Designing a minibinder against cell division protein ZapA

The target was ZapA from a Clostridiales bacterium, possibly just one domain of it: MSTTVTVQVAGKSYQLSGAEEAAYFQRLADIADRRIRETALQNPSLDQEACAVATALSLADELVKAQQLANKLRHELEGLKKDQLDEA

The starting design was a 72-residue minibinder: SSLLLRAAISFTLSIFADDDDDDDEEEPEIEIKPEDGDEAVAFVIAAVIATEGYLKNGNSGAFIKILANLLQ

Backbone model:
Amino acid sequence: MSTTVTVQVAGKSYQLSGAEEAAYFQRLADIADRRIRETALQNPSLDQEACAVATALSLADELVKAQQLANKLRHELEGLKKDQLDEA
Amino acid sequence: SSLLLRAAISFTLSIFADDDDDDDEEEPEIEIKPEDGDEAVAFVIAAVIATEGYLKNGNSGAFIKILANLLQ
């Protein structure tokens, strides 16, 4: 069942919908709002659009690094499995 | 719709939207509709969805779809 929730981020409304609980969507909105505010505090000369873009790029960077770490760990585990299979 | 925003979205898409598109087609789809909202903030929300979804189940396929819609 799809859930639709209206949330507030950076003082404006967004409609989020999907197969998740309303509380999850509210948590996503809270995270986004917090990250935008943190970027604005660290970079007070950015206007609102540049601040949001910087925030989104920082999150994308974190995702790339999480994916790279996961891939590295998976590769190391595959190597250990191969070593076990090669045992006599 | 500024040039900066579109460039940032396109750059992010190029990082994640390669030809390896064998994600779960039944994975829950999350949509963002900015009623009066800022497209740059919608981009942040999409990035949060992707990072939290990846941590939850290791899949970020919804991210690509959301970014593509924002470029439209």
């Amino acid at each position: 069942m799809s859930t639709t929730v209206t949330v507030q981020v950076a003082g404006k409304s967004y409609q989020l919908s999907g197969a998740e609980e309303a509380a999850y969507f509210q948590r996503l909105a809270d995270i986004a709002d917090r990250r935008i505010r943190e970027t604005a505090l660290q970079n007070p000369s950015l206007d609102q659009e540049a601040c949001a873009v910087a925030t989104a790029l920082s999150l994308a960077d974190e995702l790339v690094k999480a994916q790279q770490l996961a891939n590295k760990l998976r590769h190391e585990l595959e190597g250990l499995k191969k070593d076990q299979l090669d045992e006599a | 719709s500024s040039l900066l925003l579109r460039a940032a979205i396109s750059f992010t898409l190029s990082i994640f939207a390669d030809d390896d598109d064998d994600d779960d087609e039944e994975e829950p789809e999350i949509e963002i509709k900015p009623e009066d909202g800022d497209e740059a903030v919608a981009f942040v929300i999409a990035a949060v969805i992707a990072t939290e979804g990846y941590l939850k189940n290791g899949n970020s396929g919804a991210f690509i779809k959301i970014l593509a819609n924002l470029l439209q």

All structures and binding outcomes here were computed rather than measured.

The site combined helical surfaces with an exposed strand. In the starting model, the binder's first helix lay along target A50, V53, L57 and V64. Binder E31 and K33 paired their backbones with target S17 and Q15. The binder's second helix ran across a largely hydrophobic surface that included target V9, Y14, L28, I31, A32, I36, A56 and L63. Each trial was made from the best design so far and compared with it. Mutations always refer to the binder.

1. Scoring T12R with P28I suggested far poorer predicted binding. Binder T12 had grazed target L57 and A60, and binder P28 had rested on target A19. The variant could not be placed reliably on the target. A long, charged arginine may have suited that nonpolar patch badly, or losing proline may have loosened the loop, but the mutations were not tested separately.

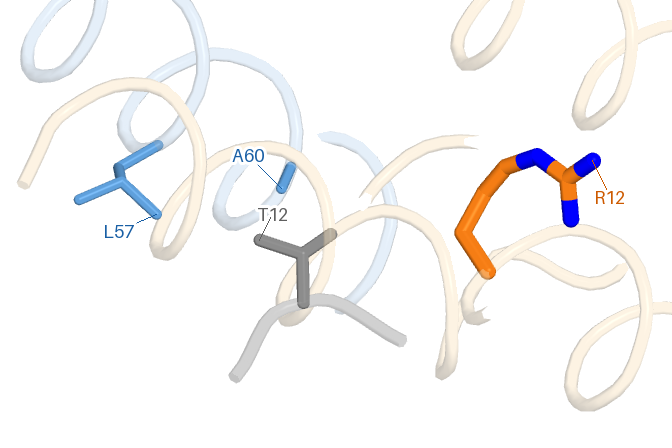
T12R overlaid on the earlier pose near target L57 and A60, with the old side chain gray, the new one orange and target residues blue. Only one of the repeated predictions is pictured each time, with dashes for its possible hydrogen bonds; the text goes by what most predictions agree on, which may be fewer bonds.

2. S2N, L4D, F11K and I30K were evaluated together, and the prediction was strongly unfavorable. Binder L4 and I30 had packed against target A50 and F25, while binder S2 and F11 had only brushed target E49 and L57. No trustworthy pose emerged. Putting charges in place of hydrophobic side chains that faced nonpolar partners was a plausible cause.

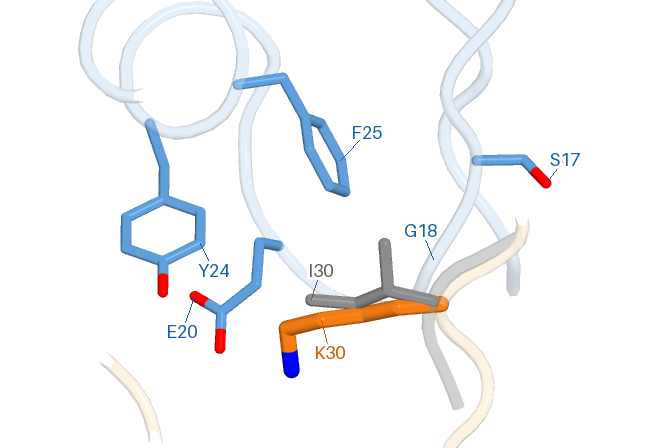
I30K with target S17, G18, E20, Y24 and F25.

3. With F16D, P28K, I30D and F43M, the binder was expected to bind much less strongly. Binder F16 had covered target L63 and V64, and the other positions had met target A19, F25 and A56, respectively. The new binding mode was uncertain. Aspartate is costly to bury, which made the new acids reasonable suspects.

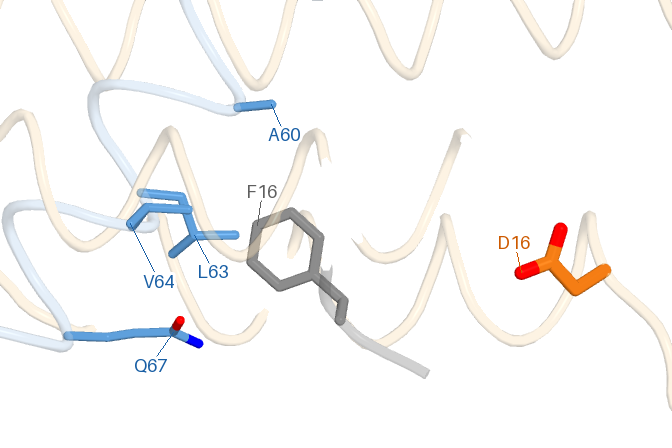
F16D overlaid on the earlier pose, beside target A60, L63, V64 and Q67.

4. Modelling L4M, F16L, K33A and I45E suggested far poorer binding, with no dependable pose. Binder I45 had nestled among target V9, Y14 and L16, an unwelcoming place for glutamate. Binder K33 had bonded through its backbone, which alanine could in principle still do, and the other mutations stayed hydrophobic. I45E looked the likeliest cause, though it was not isolated.

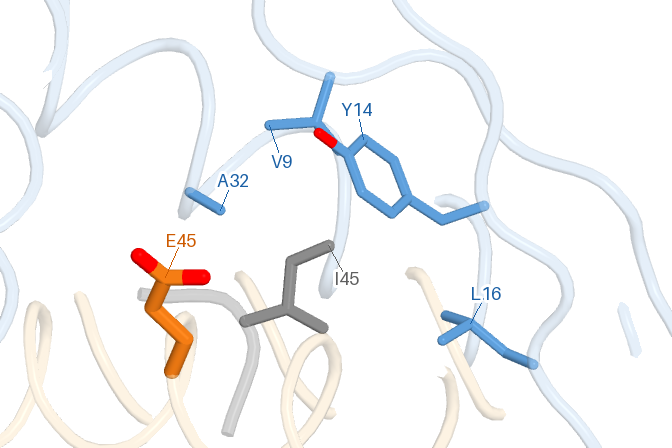
I45E overlaid on the earlier pose, among target V9, Y14, L16 and A32.

5. P28R, E35M, I49L and A50R were assessed as a set, and the computed call was strongly unfavorable. Apart from binder P28 on target A19, these positions had made only glancing contacts: binder E35 with target T6, S13 and Q15, binder I49 with target L28, and binder A50 with target L63. The arginines may have been hard to accommodate, but no reliable complex was available to check.

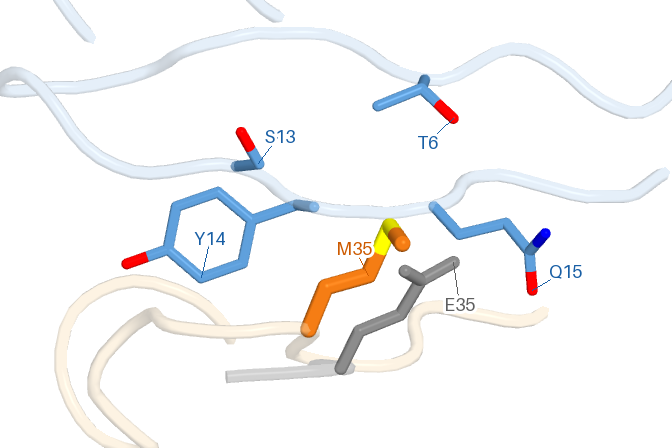
E35M beside target T6, S13, Y14 and Q15.

6. With S2N alone, the binder was predicted to bind less strongly. Serine had lightly touched target E49, whereas asparagine found no lasting partner. Binder L4 also lost its packing on target A50, as did binder I45 on target L16. Serine often stabilizes the start of a helix, so the mutation may have shifted how the binder sat.

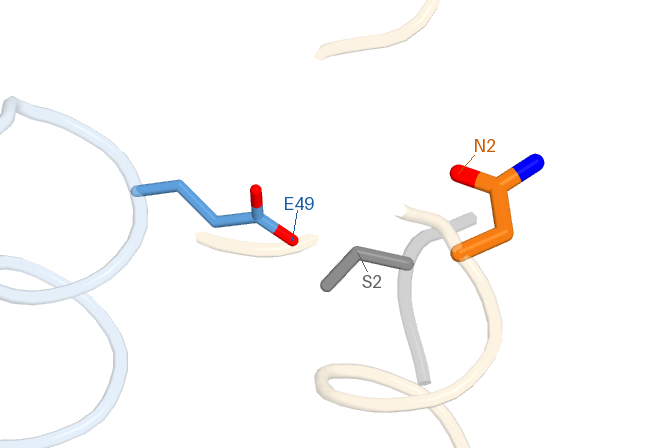
S2N near target E49.

7. Scoring L5Y with A42W pointed to far poorer predicted binding. Binder L5 had leaned on target V53, and binder A42 had only just reached target Y14. Both replacements added aromatic bulk, which could have crowded the interface or the binder's own fold. Without a credible pose, the contacts could not settle this.

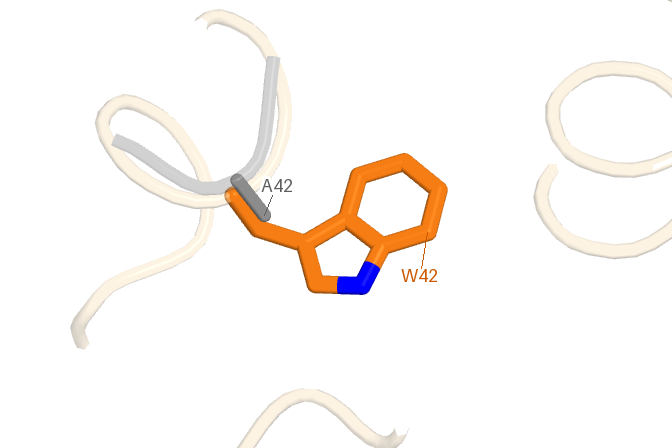
A42W, with no target residue close enough to be drawn.

8. F16I and S60P were evaluated together, and the prediction was strongly unfavorable. Binder F16 had packed against target L63 and V64, and binder S60 had hydrogen-bonded to target Q67. The variant found no well-defined position. Isoleucine offers less reach than phenylalanine, while proline removes the hydroxyl and restricts the backbone, so either could have contributed.

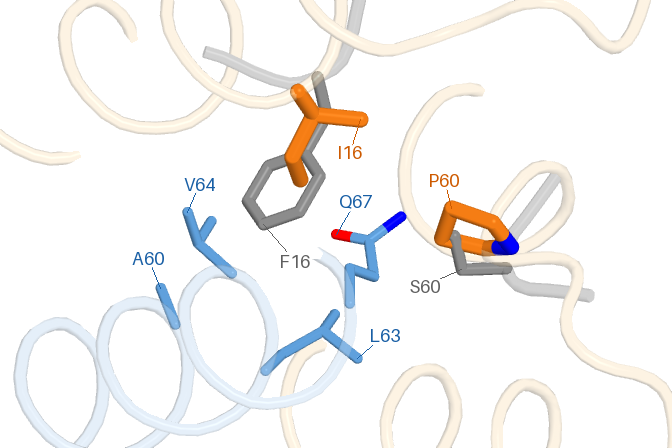
F16I and S60P with target A60, L63, V64 and Q67.

9. Carrying E31K and F63V, the binder was expected to bind much less strongly. Binder E31 had paired with the backbone of target S17, and binder F63 had lain against target L63. The new complex was too uncertain to read. Since lysine can make the same backbone bond, losing the aromatic ring was the simpler explanation, although the charge reversal could also have mattered.

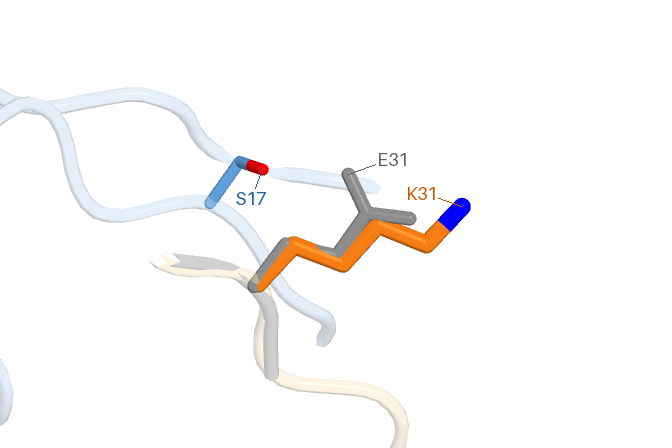
E31K beside target S17.

10. Modelling L5V, A8H, F16L and K56R suggested far poorer binding and gave no convincing pose. The first-helix positions had met target V53, L57, L63 and V64, while binder K56 had formed a salt bridge with target E20. Arginine kept that positive charge, so the reshaped helix face seemed the more probable problem. The starting design remained the best design so far.

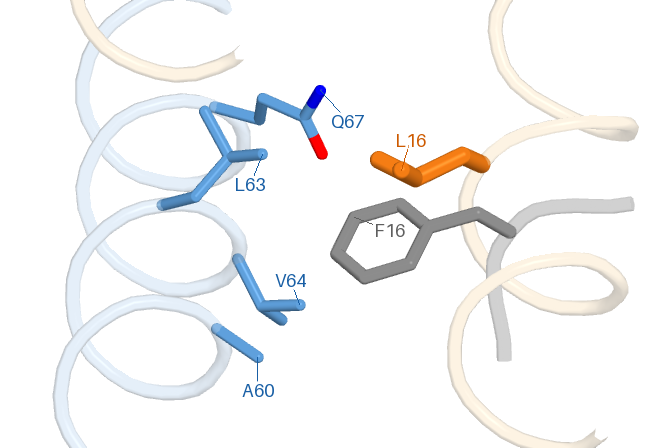
F16L near target A60, L63, V64 and Q67.

11. T51V was evaluated for its effect on binding, and the prediction was favorable. In the binder's second helix, threonine had contacted target L63, whereas valine settled against target L59. The swap replaced a hydroxyl with a methyl at almost the same size, which probably suited these leucines by avoiding the burial of a polar group. T51V was carried forward.

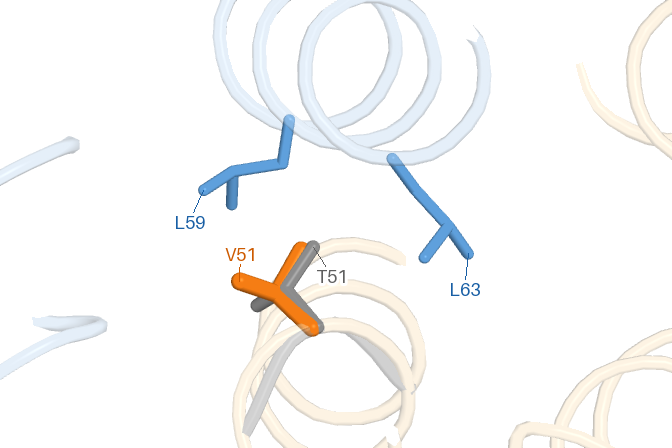
T51V with target L59 and L63.

12. With D19L and E35V added, the binder was predicted to bind more strongly. Binder E35 had only skimmed target S13, Y14 and Q15. Valine packed against them and made a backbone hydrogen bond with target S13, to which binder D36 now also bonded while contacting target K12. Valine favors extended backbones, so it may have helped lengthen the strand pairing. Binder L19 lightly touched target Q67, where aspartate had held no steady contact. Their separate contributions were unknown, and both mutations were kept.

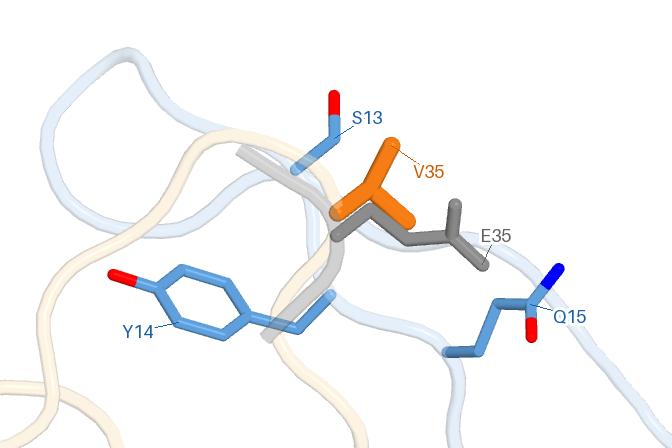
E35V alongside target S13, Y14 and Q15.

13. Scoring I15R, D21P, P34I and V41T suggested better predicted binding. Binder I15 had grazed target V64, whereas arginine packed against target D61 and V64 and formed a salt bridge with that aspartate. Binder I34 kept proline's contact with target Y14, and binder position 21 still had no steady partner. Binder T41 held target V9 and Y14 but gave up target I36. Elsewhere, binder D38 traded a salt bridge with target K12 for a hydrogen bond to target Q48, and binder D36 and S60 lost packing on target K12 and L63, respectively. The arginine offered an appealing but unisolated explanation. All four mutations were carried forward.

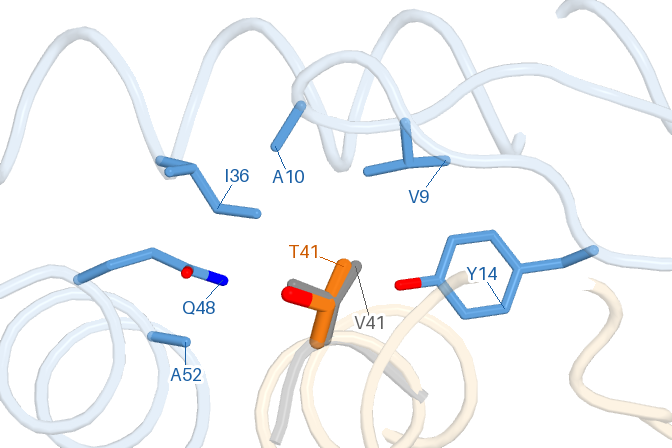
V41T among target V9, Y14, I36, Q48 and A52.

14. F43M, V48L, G53E and Y54L were assessed together, and the computed call was strongly unfavorable. Binder M43 kept target A56 but lost target L57. Binder L48 exchanged target L28 for L59 while holding target I31 and A32. Binder E53 lost glycine's faint contact with target Y24, and binder L54 retained tyrosine's partners. Contacts shifted elsewhere too, including loss of the bond between binder D38 and target Q48, which suggested that the second helix had seated differently.

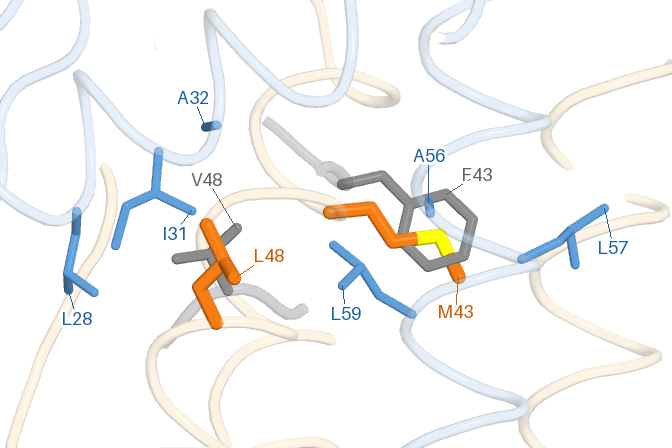
V48L and F43M with target L28, I31, A32, A56, L57 and L59.

15. Given E29R, A42V, I45R and V48I, the binder was expected to bind much less strongly. Binder E29 and A42 had been marginal contacts, but binder I45 had packed on target V9 and Y14, and binder V48 on target L28, I31 and A32. No reliable pose remained. As in trial 4, a charge at binder position 45 was a plausible cause, again mixed with other changes.

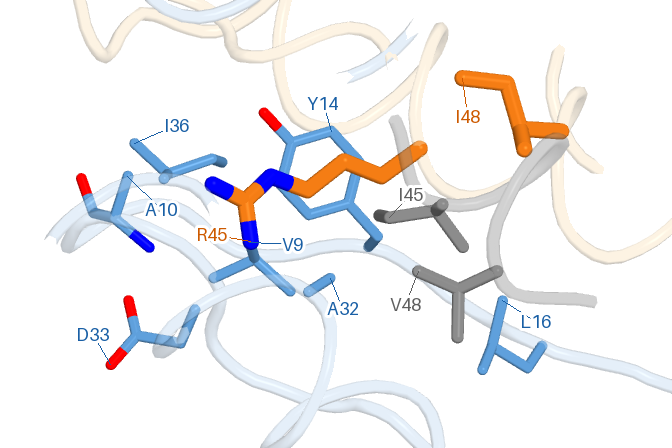
V48I and I45R overlaid on the earlier pose, near target V9, Y14, L16, A32 and I36.

16. Modelling L5H, E29V, E52Q and S60D suggested far poorer binding. Binder V29 and Q52 kept their predecessors' partners, while binder D60 lost serine's light touch on target L63 and Q67. Binder H5 reached target L57 as well as V53, but binder L4 came off target A50 and V53, and binder R15 lost its salt bridge with target D61. The more polar histidine may have displaced the first helix.

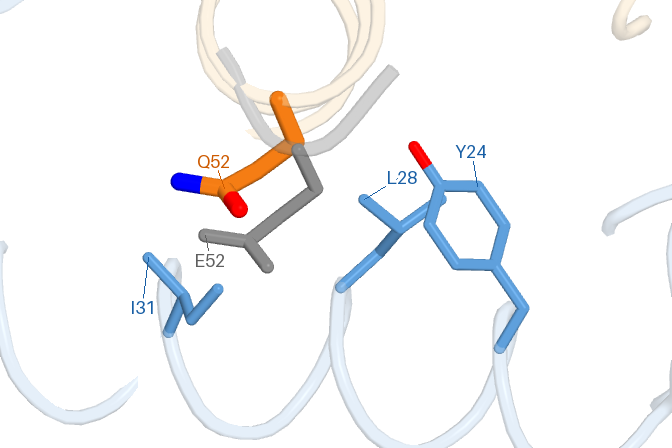
E52Q beside target Y24, L28 and I31.

17. Y54F was evaluated alone, and the prediction was unfavorable. Phenylalanine kept tyrosine's packing on target L63, A66 and Q67 and added target A70. Binder S60 also gained contacts with target L63 and Q67, so the contacts did not explain the decline. The tyrosine hydroxyl may have been useful in a partly solvated position.

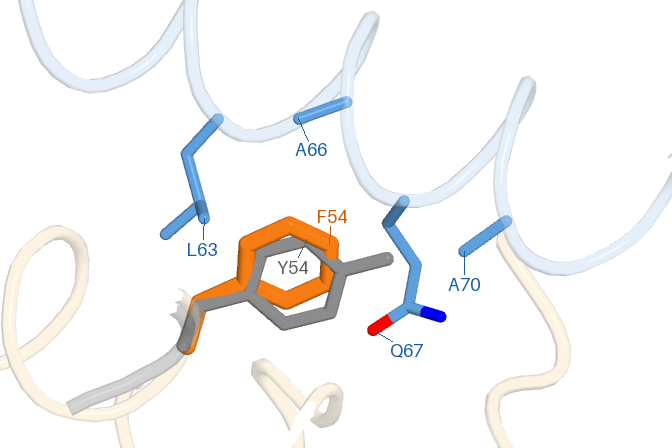
Y54F with target L63, A66, Q67 and A70.

18. With D36E, the binder was predicted to bind about as strongly as before. Both acids paired with the backbone of target S13, and glutamate added packing on target K12 and S13 without a clear benefit. The backbone pairing probably mattered more than side-chain length in this loop. The mutation was not kept.

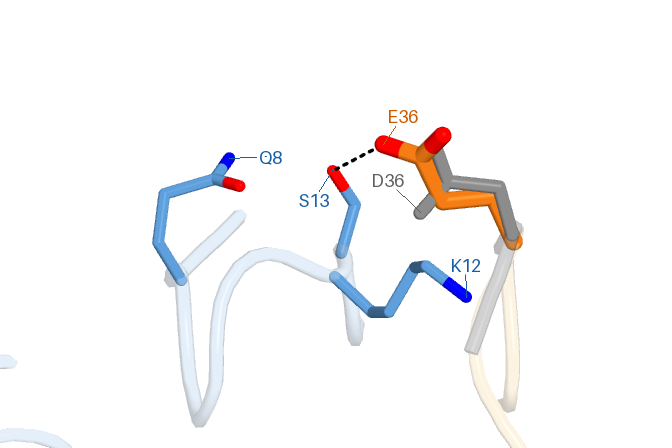
D36E near target Q8, K12 and S13.

19. Scoring A8P, I34L, V44A and A50G suggested far poorer predicted binding. Binder V44 had fitted among target A32, I36, A52, T55 and A56, of which alanine reached only I36 and A56. Binder P8 lost alanine's contact with target L57, and binder L4 and L5 also lost their packing, consistent with proline disrupting the first helix. Binder L34 and G50 kept the earlier contacts, and binder A47 gained target A56. Both a distorted helix and an underfilled pocket could have contributed.

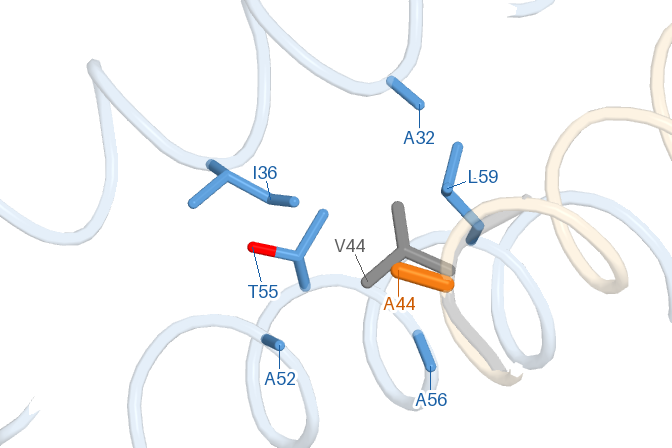
V44A among target A32, I36, A52, T55, A56 and L59.

The best design overall came from trial 13 and was predicted to bind far better than the start. It carried I15R, D19L, D21P, P34I, E35V, V41T and T51V.

Its sequence was: SSLLLRAAISFTLSRFADLDPDDDEEEPEIEIKIVDGDEATAFVIAAVIAVEGYLKNGNSGAFIKILANLLQ

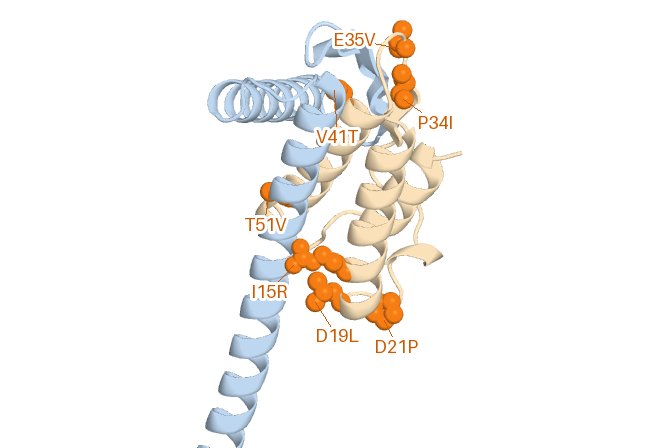
The whole final complex, with the target pale blue, the binder pale orange and side chains that differ from the start as orange spheres.

For this target, the predictions favored a closely fitted, mostly hydrophobic second helix. Binder V44 and V48 filled the surface around target A32, binder I45 met target V9 and Y14, and binder F43 covered target A56 and L57. Single mutations gave the clearest preferences: valine over threonine at binder position 51, tyrosine over phenylalanine at 54 and, in the first helix, serine over asparagine at 2.

They also favored backbone pairing along target S13 to S17, supplied by binder residues 31 to 36, with branched hydrophobic side chains at 34 and 35 and either acid at 36. On the first helix, the best design kept nonpolar L4, L5, A8 and F16 and placed R15 opposite target D61, while binder K56 paired with target E20. Support for binder R15, I34 and V35 came only from grouped mutations.

The predictions disfavored sets that put charges at hydrophobic binder positions 4, 16, 30 or 45, introduced proline into the first helix, or altered the close-fitting valines at 44 and 48. Those warnings also rested on combined changes, and added contacts alone did not guarantee better predicted binding.